Mutants of a Minibinder for an Archaeal Ribosomal Protein

The target was the small ribosomal subunit protein eS4 from Candidatus Altarchaeales, a component of the ribosome's small subunit. The sequence used here may be only one domain of it.

Target sequence: MHTKRISAGFGKYPKKLSTPRGPHKKDESFPLTYVIRDMLKFADNSRETDKILREGNVLVDGRMIKDGNFGIGIMDVLSFPKINKHYRLVPSTIKSRNLLLKETSEEEAKFKLAKVTEKHIVKGNKIQISTEDGYSFLINKNDDNAKINTKDTIVFDISSKKKAIKEILKFKEGAIALIIKGRNKGKEGKIVNITEGTKNIPSSTKVGDIETSTEYVLVIGEETPLIQITSLTPQP

The site combined three kinds of surface. A helix offered Glu48, Lys51, Ile52 and Glu55, with Asn57 just beyond it. Strands supplied Phe80, Asn84, Lys85, Tyr87 and Glu103. Loops added Lys4, Arg5, Lys41, Phe42, Ala43, Asp44, Lys82 and Ile83. The site therefore held an apolar patch, chiefly Phe42, Ile52, Phe80 and Ile83, surrounded by both acidic and basic side chains.

The binder was a 75-residue minibinder made of short helices joined by loops.

Starting binder sequence: QYYSIDDAPNMTLKEFKEFLYKVKGERGKRLFAILKKALKESKTAEELKEKLKFSASLIMQIFIDKNAERLLKEQ

Predicted complex (target, then binder):
């Protein structure tokens, strides 16, 4: 067996599967059954996969998921506690593949990186933060974490029920970012320049020597990445 | 016809062979052949687990995770 450091599966989405459930958009996610059976090849068929799930062998972002139609997507953490194996879904640089599973350490699997998409002032002197993949946080305005803005990355603990905030990664020049969509997905680099958008031209961000839409940029570190993603370019 | 992944940790190698052949047929024979080769080529439990992580179903990984040291001694 020669090593293929590629993802556990190849990115072709099977024709006419049921619509995935969950917080991810359906065209940006895969059913958990597909990931286990076809990407990881941990099971031969749906029946075996459903058995694995129903017996409580699988965590997504630290939560036991028993539904094979649950959709998982970019930056989700997939864990198999009985064998102490953890994976993060990351963008693939391969044109025909949207995602790959990057095996990750037990330590890296304890936290999730999520892009902030909404910030609202709510009653009680608090703000509500929403992330791209459907998480919400309620933060007192007096808390230092209240300085978080859209496009920033929230880093939070998924090993406990409380989803405690570990760190805020600011969207700014000098930060380390990952491109999560578009023709340059899977590439990472330092934010060199940010060009504000106008009515007619969306904001763009230069990541290393790559210009891309700001919408496609996820901050993953201040000076160095918090997670290992540099192996996102699998061999053919 | 049906199995639980909880059955695997307590099997002997012979029982696991018979189980794989019964439940997975020809694929079970190929999986068992891969396991036997990896056992012959490995000196530590960690080598065995590493050789099998990309070519093994979850049930085989659970079996090996529980039994690797015992199986290597039995050689």
């Amino acid at each position: 067996m020669h090593t293929k450091r590629i993802s556990a599966g190849f990115g072709k989405y099977p024709k006419k599967l049921s619509t995935p459930r969950g917080p991810h958009k359906k065209d940006e996610s895969f059913p958990l059954t597909y990931v286990i059976r076809d990407m990881l090849k941990f099971a031969d068929n749906s029946r075996e996969t459903d058995k694995i799930l129903r017996e409580g062998n699988v965590l997504v972002d630290g939560r036991m998921i028993k539904d094979g139609n649950f959709g998982i997507g970019i930056m989700d953490v997939l864990s198999f506690p009985k064998i102490n194996k953890h994976y993060r879904l990351v963008p693939s640089t391969i044109k025909s593949r949207n995602l790959l599973l990057k095996e990750t350490s037990e330590e890296e699997a304890k936290f999730k990186l999520a892009k902030v998409t909404e910030k609202h002032i709510v009653k009680g002197n608090k703000i509500q933060i929403s992330t791209e993949d459907g998480y919400s946080f309620l933060i007192n305005k007096n808390d230092d974490n209240a300085k978080i803005n859209t496009k920033d990355t929230i880093v939070f603990d998924i090993s406990s029920k409380k989803k405690a905030i570990k760190e805020i990664l600011k969207f700014k020049e000098g930060a380390i970012a990952l491109i999560i969509k578009g023709r340059n997905k899977g590439k990472e680099g330092k934010i060199v320049n940010i060009t504000e958008g106008t009515k007619n031209i969306p904001s763009s961000t230069k990541v290393g020597d790559i210009e891309t839409s700001t919408e496609y940029v996820l901050v993953i570190g201040e000076e160095t990445p918090l997670i290992q993603i540099t192996s996102l370019t699998p061999q053919p | 016809q049906y199995y639980s992944i909880d059955d695997a940790p307590n099997m002997t190698l012979k029982e696991f062979k018979e189980f794989l052949y019964k439940v997975k047929g020809e694929r079970g024979k190929r999986l068992f052949a891969i396991l036997k080769k990896a056992l012959k080529e490995s000196k530590t439990a960690e080598e065995l687990k590493e050789k099998l992580k990309f070519s093994a179903s979850l049930i085989m990984q659970i079996f090996i995770d529980k039994n690797a040291e015992r199986l290597l001694k039995e050689q």

In the starting model, the binder's Leu58, in helix 5, packed against the target's Phe42, Ile52, Phe80 and Ile83, and its backbone hydrogen-bonded to that of Phe42. Gln61 and Ile62 in the same helix touched Phe42, Ile83 and Lys82. Charge pairs surrounded this core: the binder's Asp6 with Lys82, Lys24 with Asp44 and Glu48, Arg27 with Asp44, and Lys53 with Glu103. Near the binder's N-terminus, Tyr2, Tyr3 and Ser4 hydrogen-bonded to Arg47, Glu48 and Glu55. Structures and outcomes alike were computed from models of the interface; nothing was measured by experiment. Each mutant below was compared with the incumbent, the best design found up to that point.

The first mutant carried two swaps, L58V and Q61S. As a result of L58V and Q61S, affinity toward the target was predicted to be lost. Both positions lay in helix 5, where Leu58 packed on Phe42, Ile52, Phe80 and Ile83 of the target, and Gln61 on Phe42 and Ile83. The mutant could not be placed reliably against the target, so its new contacts are unknown. Both replacements were smaller, and a likely reason is that they covered the apolar patch less well, though the two effects cannot be separated. The starting design remained the incumbent.

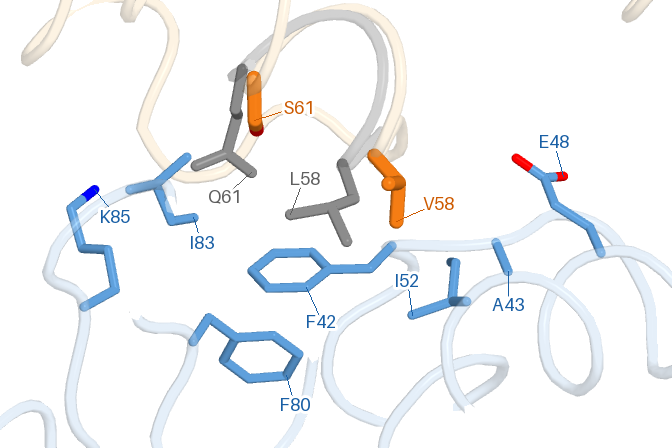
L58V and Q61S, laid onto the earlier design's pose near the target's Phe42, Ile52, Phe80 and Ile83; the old side chains are gray, the new ones orange and the target's residues blue. In every panel, a dashed line is a polar contact in that particular model; the discussion ignores those that don't recur across predictions.

The next mutant had a single swap, S57L. With S57L in place, the incumbent was predicted to be outperformed as a binder of the target. Position 57 sat in the loop leading into helix 5. Serine there had made only marginal contact with the target's Lys41 and Phe42, whereas leucine packed against Ala43. The binder's Lys53 lost its salt bridge with Glu103 in the same model, evidently a tolerable cost. The gain probably reflects the larger apolar side chain beside an apolar part of the loop. S57L was carried forward.

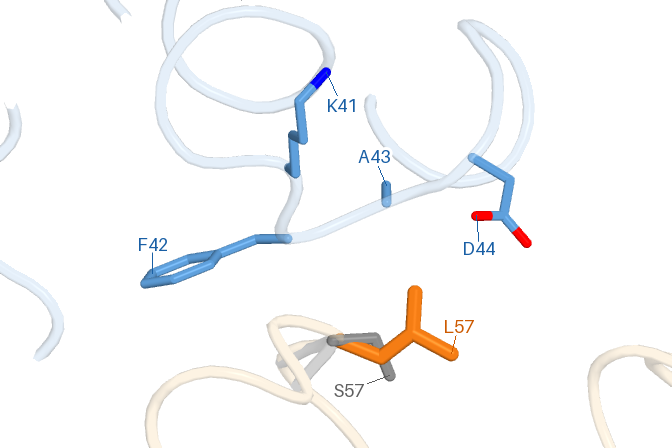
S57L beside the target's Lys41, Phe42, Ala43 and Asp44.

Two swaps, D6V and A56E, were then made together. Applied to this binder, D6V and A56E were predicted to be detrimental to binding the target, and by a wide margin. Asp6, in helix 1, had paired with the target's Lys82 while lying close to the like-charged Glu55. Ala56, in the loop before helix 5, had touched Lys41. No trustworthy placement was obtained for the mutant. Valine has no charge with which to answer Lys82, which may account for part of the loss, but the share due to glutamate at position 56 is unknown. Neither swap was kept.

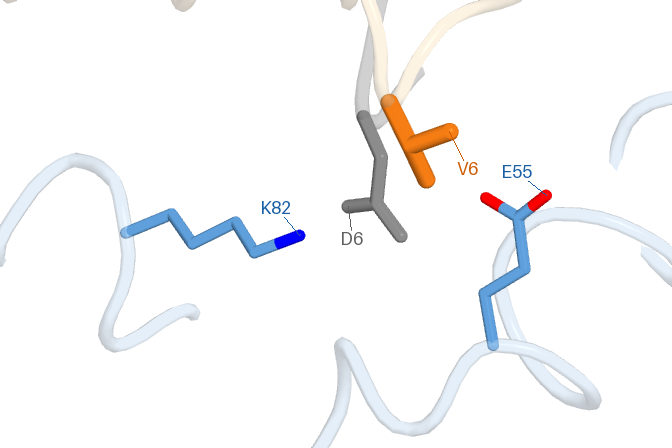
D6V, laid onto the earlier design's pose near the target's Glu55 and Lys82.

The following mutant paired P9E with Q61L. The variant with P9E and Q61L behaved, in the models, as an improved binder. Pro9, in helix 1, had made no steady contact with the target; Glu9 formed a salt bridge with Lys82. In helix 5, Leu61 packed on the same two residues as Gln61 had, Phe42 and Ile83. The binder's Arg27 also packed on Asp44. Opposite charge at position 9 and an apolar side chain at position 61 both suited their surroundings, but the pair was tested together, so neither can be given the credit. Both swaps joined the incumbent.

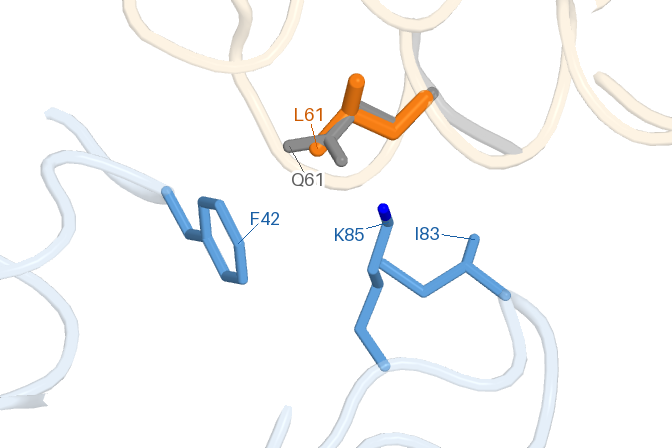
Q61L beside the target's Phe42, Ile83 and Lys85.

Helix 1 was revisited with I5W. Put simply, I5W was predicted to make this binder stick to the target less tightly. In the incumbent, Ile5 packed on the target's Ile52, and its backbone hydrogen-bonded to Glu55. Tryptophan kept the backbone bond but packed on Glu48, Lys51 and Glu55 instead of Ile52. More neighbors did not mean a better interface here, perhaps because the bulky side chain gave up an apolar partner for charged ones. Ile5 stayed.

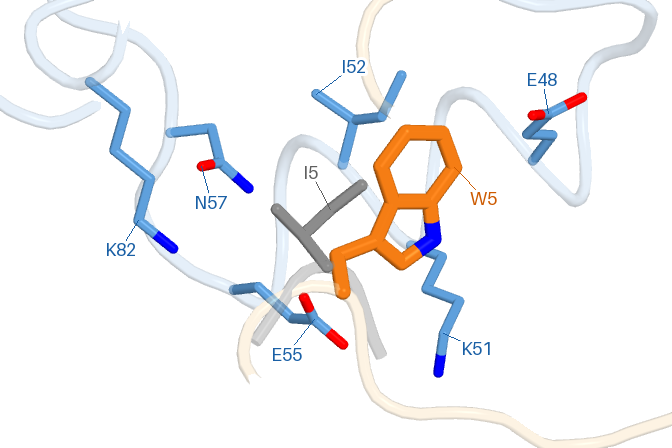
I5W among the target's Glu48, Lys51, Ile52, Glu55, Asn57 and Lys82.

Position 61 came up again with L61V. As a result of L61V, affinity toward the target was predicted to be neither gained nor lost. Leu61 had packed on Phe42 and Ile83 of the target; Val61 packed on Ile83 alone, and the neighboring Leu58 also lost its contact with Ile83. Valine is smaller but still apolar, and that shared character may be why the change was tolerated. With no advantage to show, the swap was not adopted, and Leu61 remained.

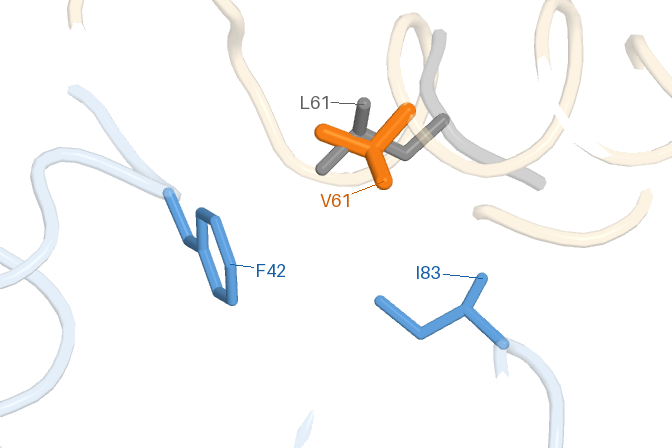
L61V beside the target's Phe42 and Ile83.

A small change followed in the loop before helix 5: A56S. With A56S in place, the incumbent was predicted to be the better binder of the target. Ala56 had only grazed the target's Lys41 and Phe42, and Ser56 did exactly the same. The contacts therefore do not explain the loss. Ala56 was retained.

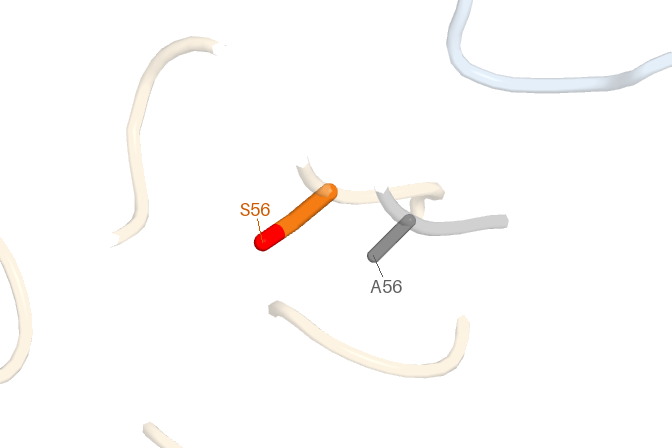
A56S, at a position with no target residue close enough to be drawn.

The N-terminal loop was tested with S4I. Applied to this binder, S4I was predicted to be detrimental to binding the target. Ser4 had hydrogen-bonded to the target's Glu55. Ile4 packed against that glutamate instead, and the binder's Ile5 came into contact with it as well. An apolar side chain is a poor match for a charged carboxylate, which may be why the extra packing did not compensate. Ser4 stayed in the incumbent.

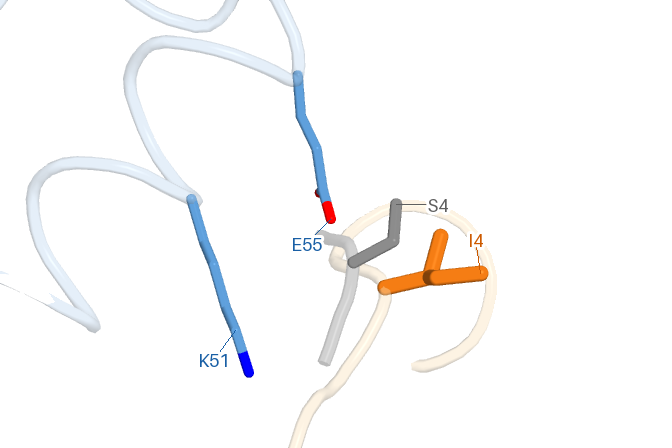
S4I beside the target's Lys51 and Glu55.

Next came K24R, which exchanged one basic residue for another in helix 2. Variant K24R behaved, in the models, as a severely compromised binder. Yet Arg24 kept both of Lys24's salt bridges, with the target's Asp44 and Glu48. Elsewhere, the binder's Ile5 gained a contact with Glu55, and its Phe54 gained contacts with the target's Lys4 and Ile6. Nothing in these contacts accounts for so large a loss. The result is a reminder that lysine and arginine are not always interchangeable, even when the modelled charge pairs survive. Lys24 was kept.

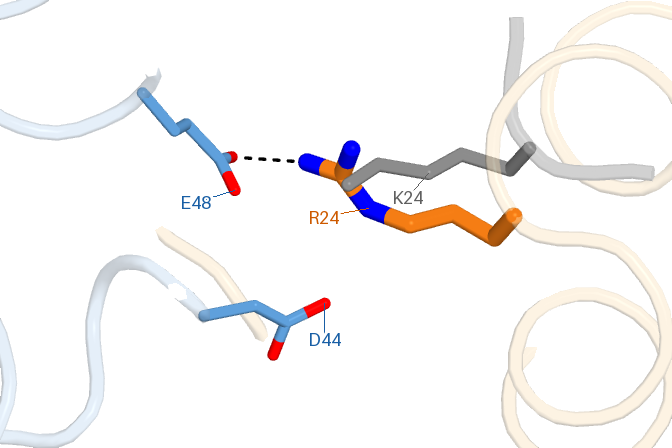
K24R beside the target's Asp44 and Glu48.

Position 4 was tried once more, with S4Y. Put simply, S4Y was predicted to make this binder stick to the target less tightly. As with isoleucine, the hydrogen bond from position 4 to Glu55 gave way to packing against it. Other contacts appeared: the binder's Ile5 packed on Glu55, the backbone of Asp6 hydrogen-bonded to Glu55, and Leu57 packed on Asp44. They did not rescue the mutant. Two quite different large side chains had now failed here, which suggests that bulk beside Glu55 was a poor replacement for a small polar residue. The incumbent was unchanged.

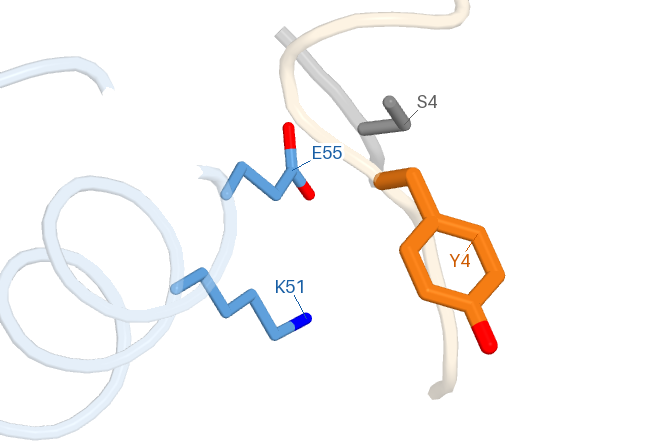
S4Y beside the target's Lys51 and Glu55.

Two adjacent loop residues were then changed together, A56N and L57A. As a result of A56N and L57A, affinity toward the target was predicted to be lost. Asn56 packed on the target's Lys41, which Ala56 had only grazed. Leu57 had packed on Phe42 and Ala43, while Ala57 made only slight contact with Lys41 and Phe42. The binder's Ile62 also lost its contact with Lys82, although the backbone of Tyr3 gained a hydrogen bond to Lys51. The loss of apolar surface at position 57 is a plausible cause, in keeping with the earlier gain from S57L, but the effect of asparagine was not isolated. Neither swap was adopted.

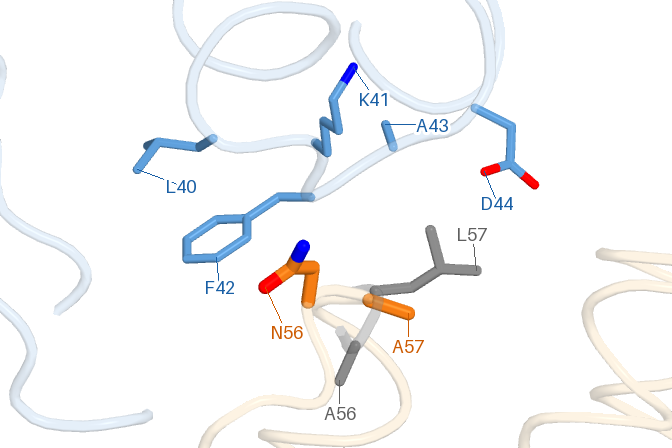
L57A and A56N near the target's Leu40, Lys41, Phe42, Ala43 and Asp44.

The next mutant introduced two aromatic residues, through I5F and K53Y. With I5F and K53Y in place, the incumbent was predicted to be outperformed as a binder of the target. In helix 1, Phe5 kept the contact with Ile52 and the backbone hydrogen bond to Glu55, and it also packed on Lys51 and Glu55. In helix 4, Lys53 had barely reached Glu103, whereas Tyr53 packed on Phe42 and Lys85 and hydrogen-bonded to Tyr87. Tyr3 gained a backbone hydrogen bond to Lys51, and Leu57 a contact with Asp44. Tyrosine can offer both an aromatic face and a hydroxyl group, which fits its mixed surroundings. Still, the gain belongs to the pair. Both swaps were carried forward.

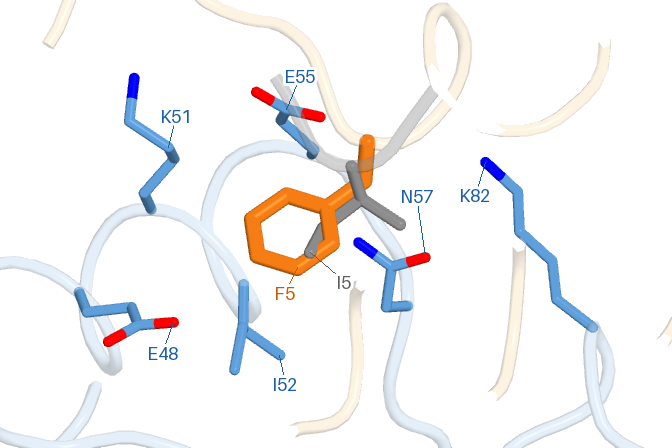
I5F among the target's Glu48, Lys51, Ile52, Glu55, Asn57 and Lys82.

Attention moved to the far part of helix 5 with D65H. Applied to this binder, D65H was predicted to be beneficial for binding the target. Asp65 had packed on the target's Ile83. His65 kept that contact, and its side chain added a hydrogen bond to the backbone of Ile83. That additional polar contact, made without giving up the packing, is the likeliest explanation. D65H became part of the incumbent.

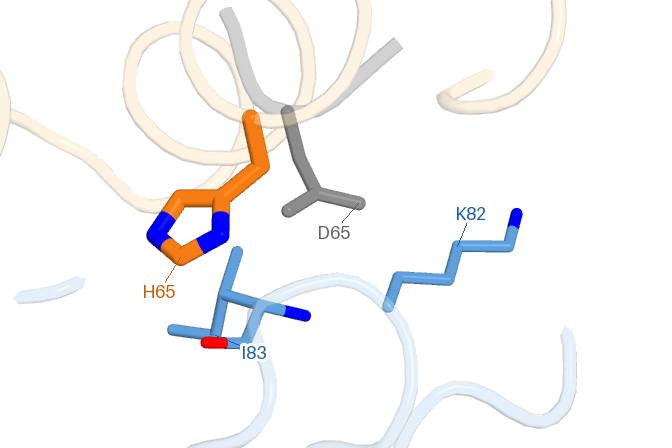
D65H beside the target's Lys82 and Ile83.

Two of the newer residues were then replaced by leucine, through F5L and H65L. The variant with F5L and H65L behaved, in the models, as a compromised binder. Leu5 held on to Ile52 and the backbone bond to Glu55 and touched Asn57, but it lost the packing on Lys51 and Glu55. Leu65 still packed on Ile83 but could not form the side-chain hydrogen bond. Tyr3 exchanged its contacts with Lys51 for packing on Glu48, and Tyr53 lost its contact with Phe42. The loss of an aromatic ring and of a polar group may both have contributed; the test does not divide the blame. Phe5 and His65 stayed.

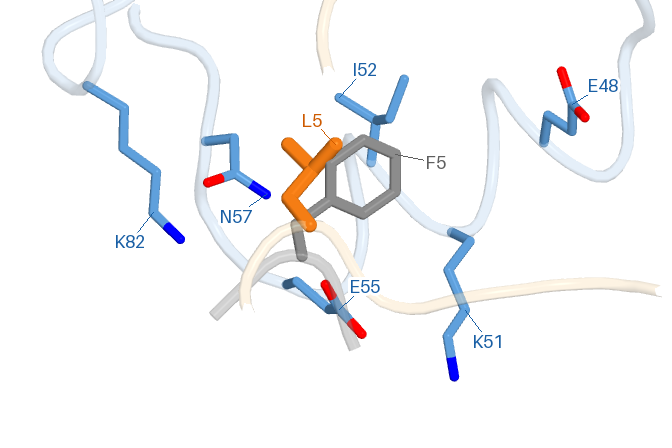
F5L among the target's Glu48, Lys51, Ile52, Glu55, Asn57 and Lys82.

The N-terminal loop was changed again, this time by Y3A. Put simply, Y3A was predicted to make this binder stick to the target more tightly. Tyr3 had packed on the target's Lys51 and made a backbone hydrogen bond to it; Ala3 hardly touched it. The neighboring Tyr2, however, now packed on both Glu48 and Lys51, while Ser4 lost its hydrogen bond to Glu55. Perhaps the smaller alanine allowed Tyr2 to take over this part of the surface. Y3A was carried forward.

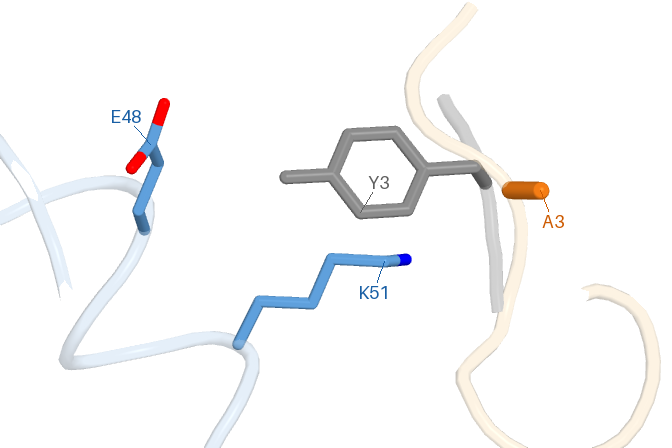
Y3A beside the target's Glu48 and Lys51.

Position 61 was examined once more with L61S. As a result of L61S, affinity toward the target was predicted to be lost, and heavily. Leu61 had packed on Phe42 and Ile83, while Ser61 reached only Ile83. Ile62 gained a contact with Ile83, but this was not enough. Valine had also lost Phe42 without predicted harm, so the missing contact alone is a weak explanation; serine's polarity beside an apolar patch is a better one. Leu61 was retained.

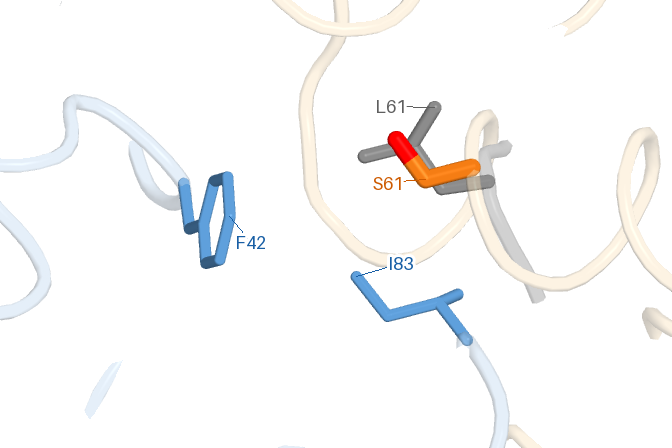
L61S beside the target's Phe42 and Ile83.

The incumbent at the end of the series was thus the Y3A mutant, which differed from the starting binder by Y3A, I5F, P9E, K53Y, S57L, Q61L and D65H. It was predicted to bind far better than the starting design, and its interface was modelled with confidence.

Final binder sequence: QYASFDDAENMTLKEFKEFLYKVKGERGKRLFAILKKALKESKTAEELKEKLYFSALLIMLIFIHKNAERLLKEQ

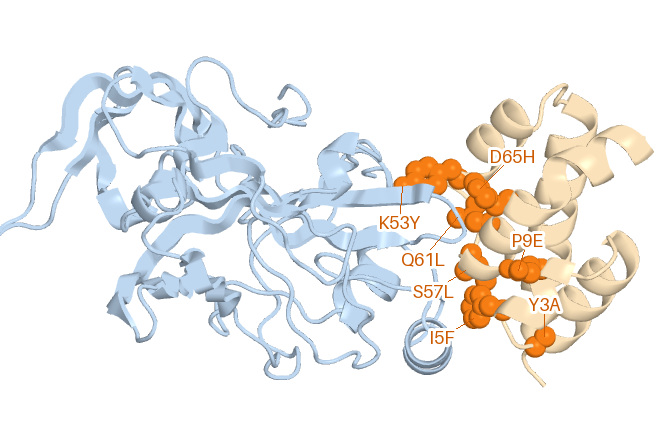
The whole final complex, with the target in pale blue, the binder in pale orange and the side chains that differ from the start shown as orange spheres.

Taken together, the predictions favor a binder that fills the target's apolar patch and answers the charges around it. Helix 5 carries the center. Leu58 covers Phe42, Ile52, Phe80 and Ile83, and its only replacement, valine, failed in company with Q61S. Position 61 needs an apolar side chain: leucine and valine were predicted to be equivalent, while serine alone was far worse. Position 57, just before this helix, favors leucine over serine, and the poorer result with alanine agrees, although A56N accompanied it. Position 65 favors histidine over aspartate. Its hydrogen bond to Ile83 was absent from the final model, where only the packing remained, so that bond should not be regarded as secure.

At position 5, phenylalanine appears to suit the surface around Ile52, Lys51 and Glu55. Tryptophan was predicted to be worse than isoleucine, but the evidence for phenylalanine, and against leucine, comes from paired swaps. Tyrosine at position 53, near Phe42, Lys85 and Tyr87, is likewise supported only as part of a pair.

Around the rim, the predictions favor acidic residues facing Lys82, at positions 6 and 9, and basic ones facing Asp44 and Glu48, at positions 24 and 27. Position 24 should stay lysine, for reasons the contacts do not reveal. The evidence for positions 6 and 9 comes from combined swaps, and Arg27 was never varied. Near the N-terminus, alanine at position 3 goes with good contacts from Tyr2, and position 4 should stay a small serine. What to avoid is bulk at position 4 beside Glu55, a polar residue at position 61 against the apolar patch, and casual changes at position 56, where even serine was predicted to weaken binding.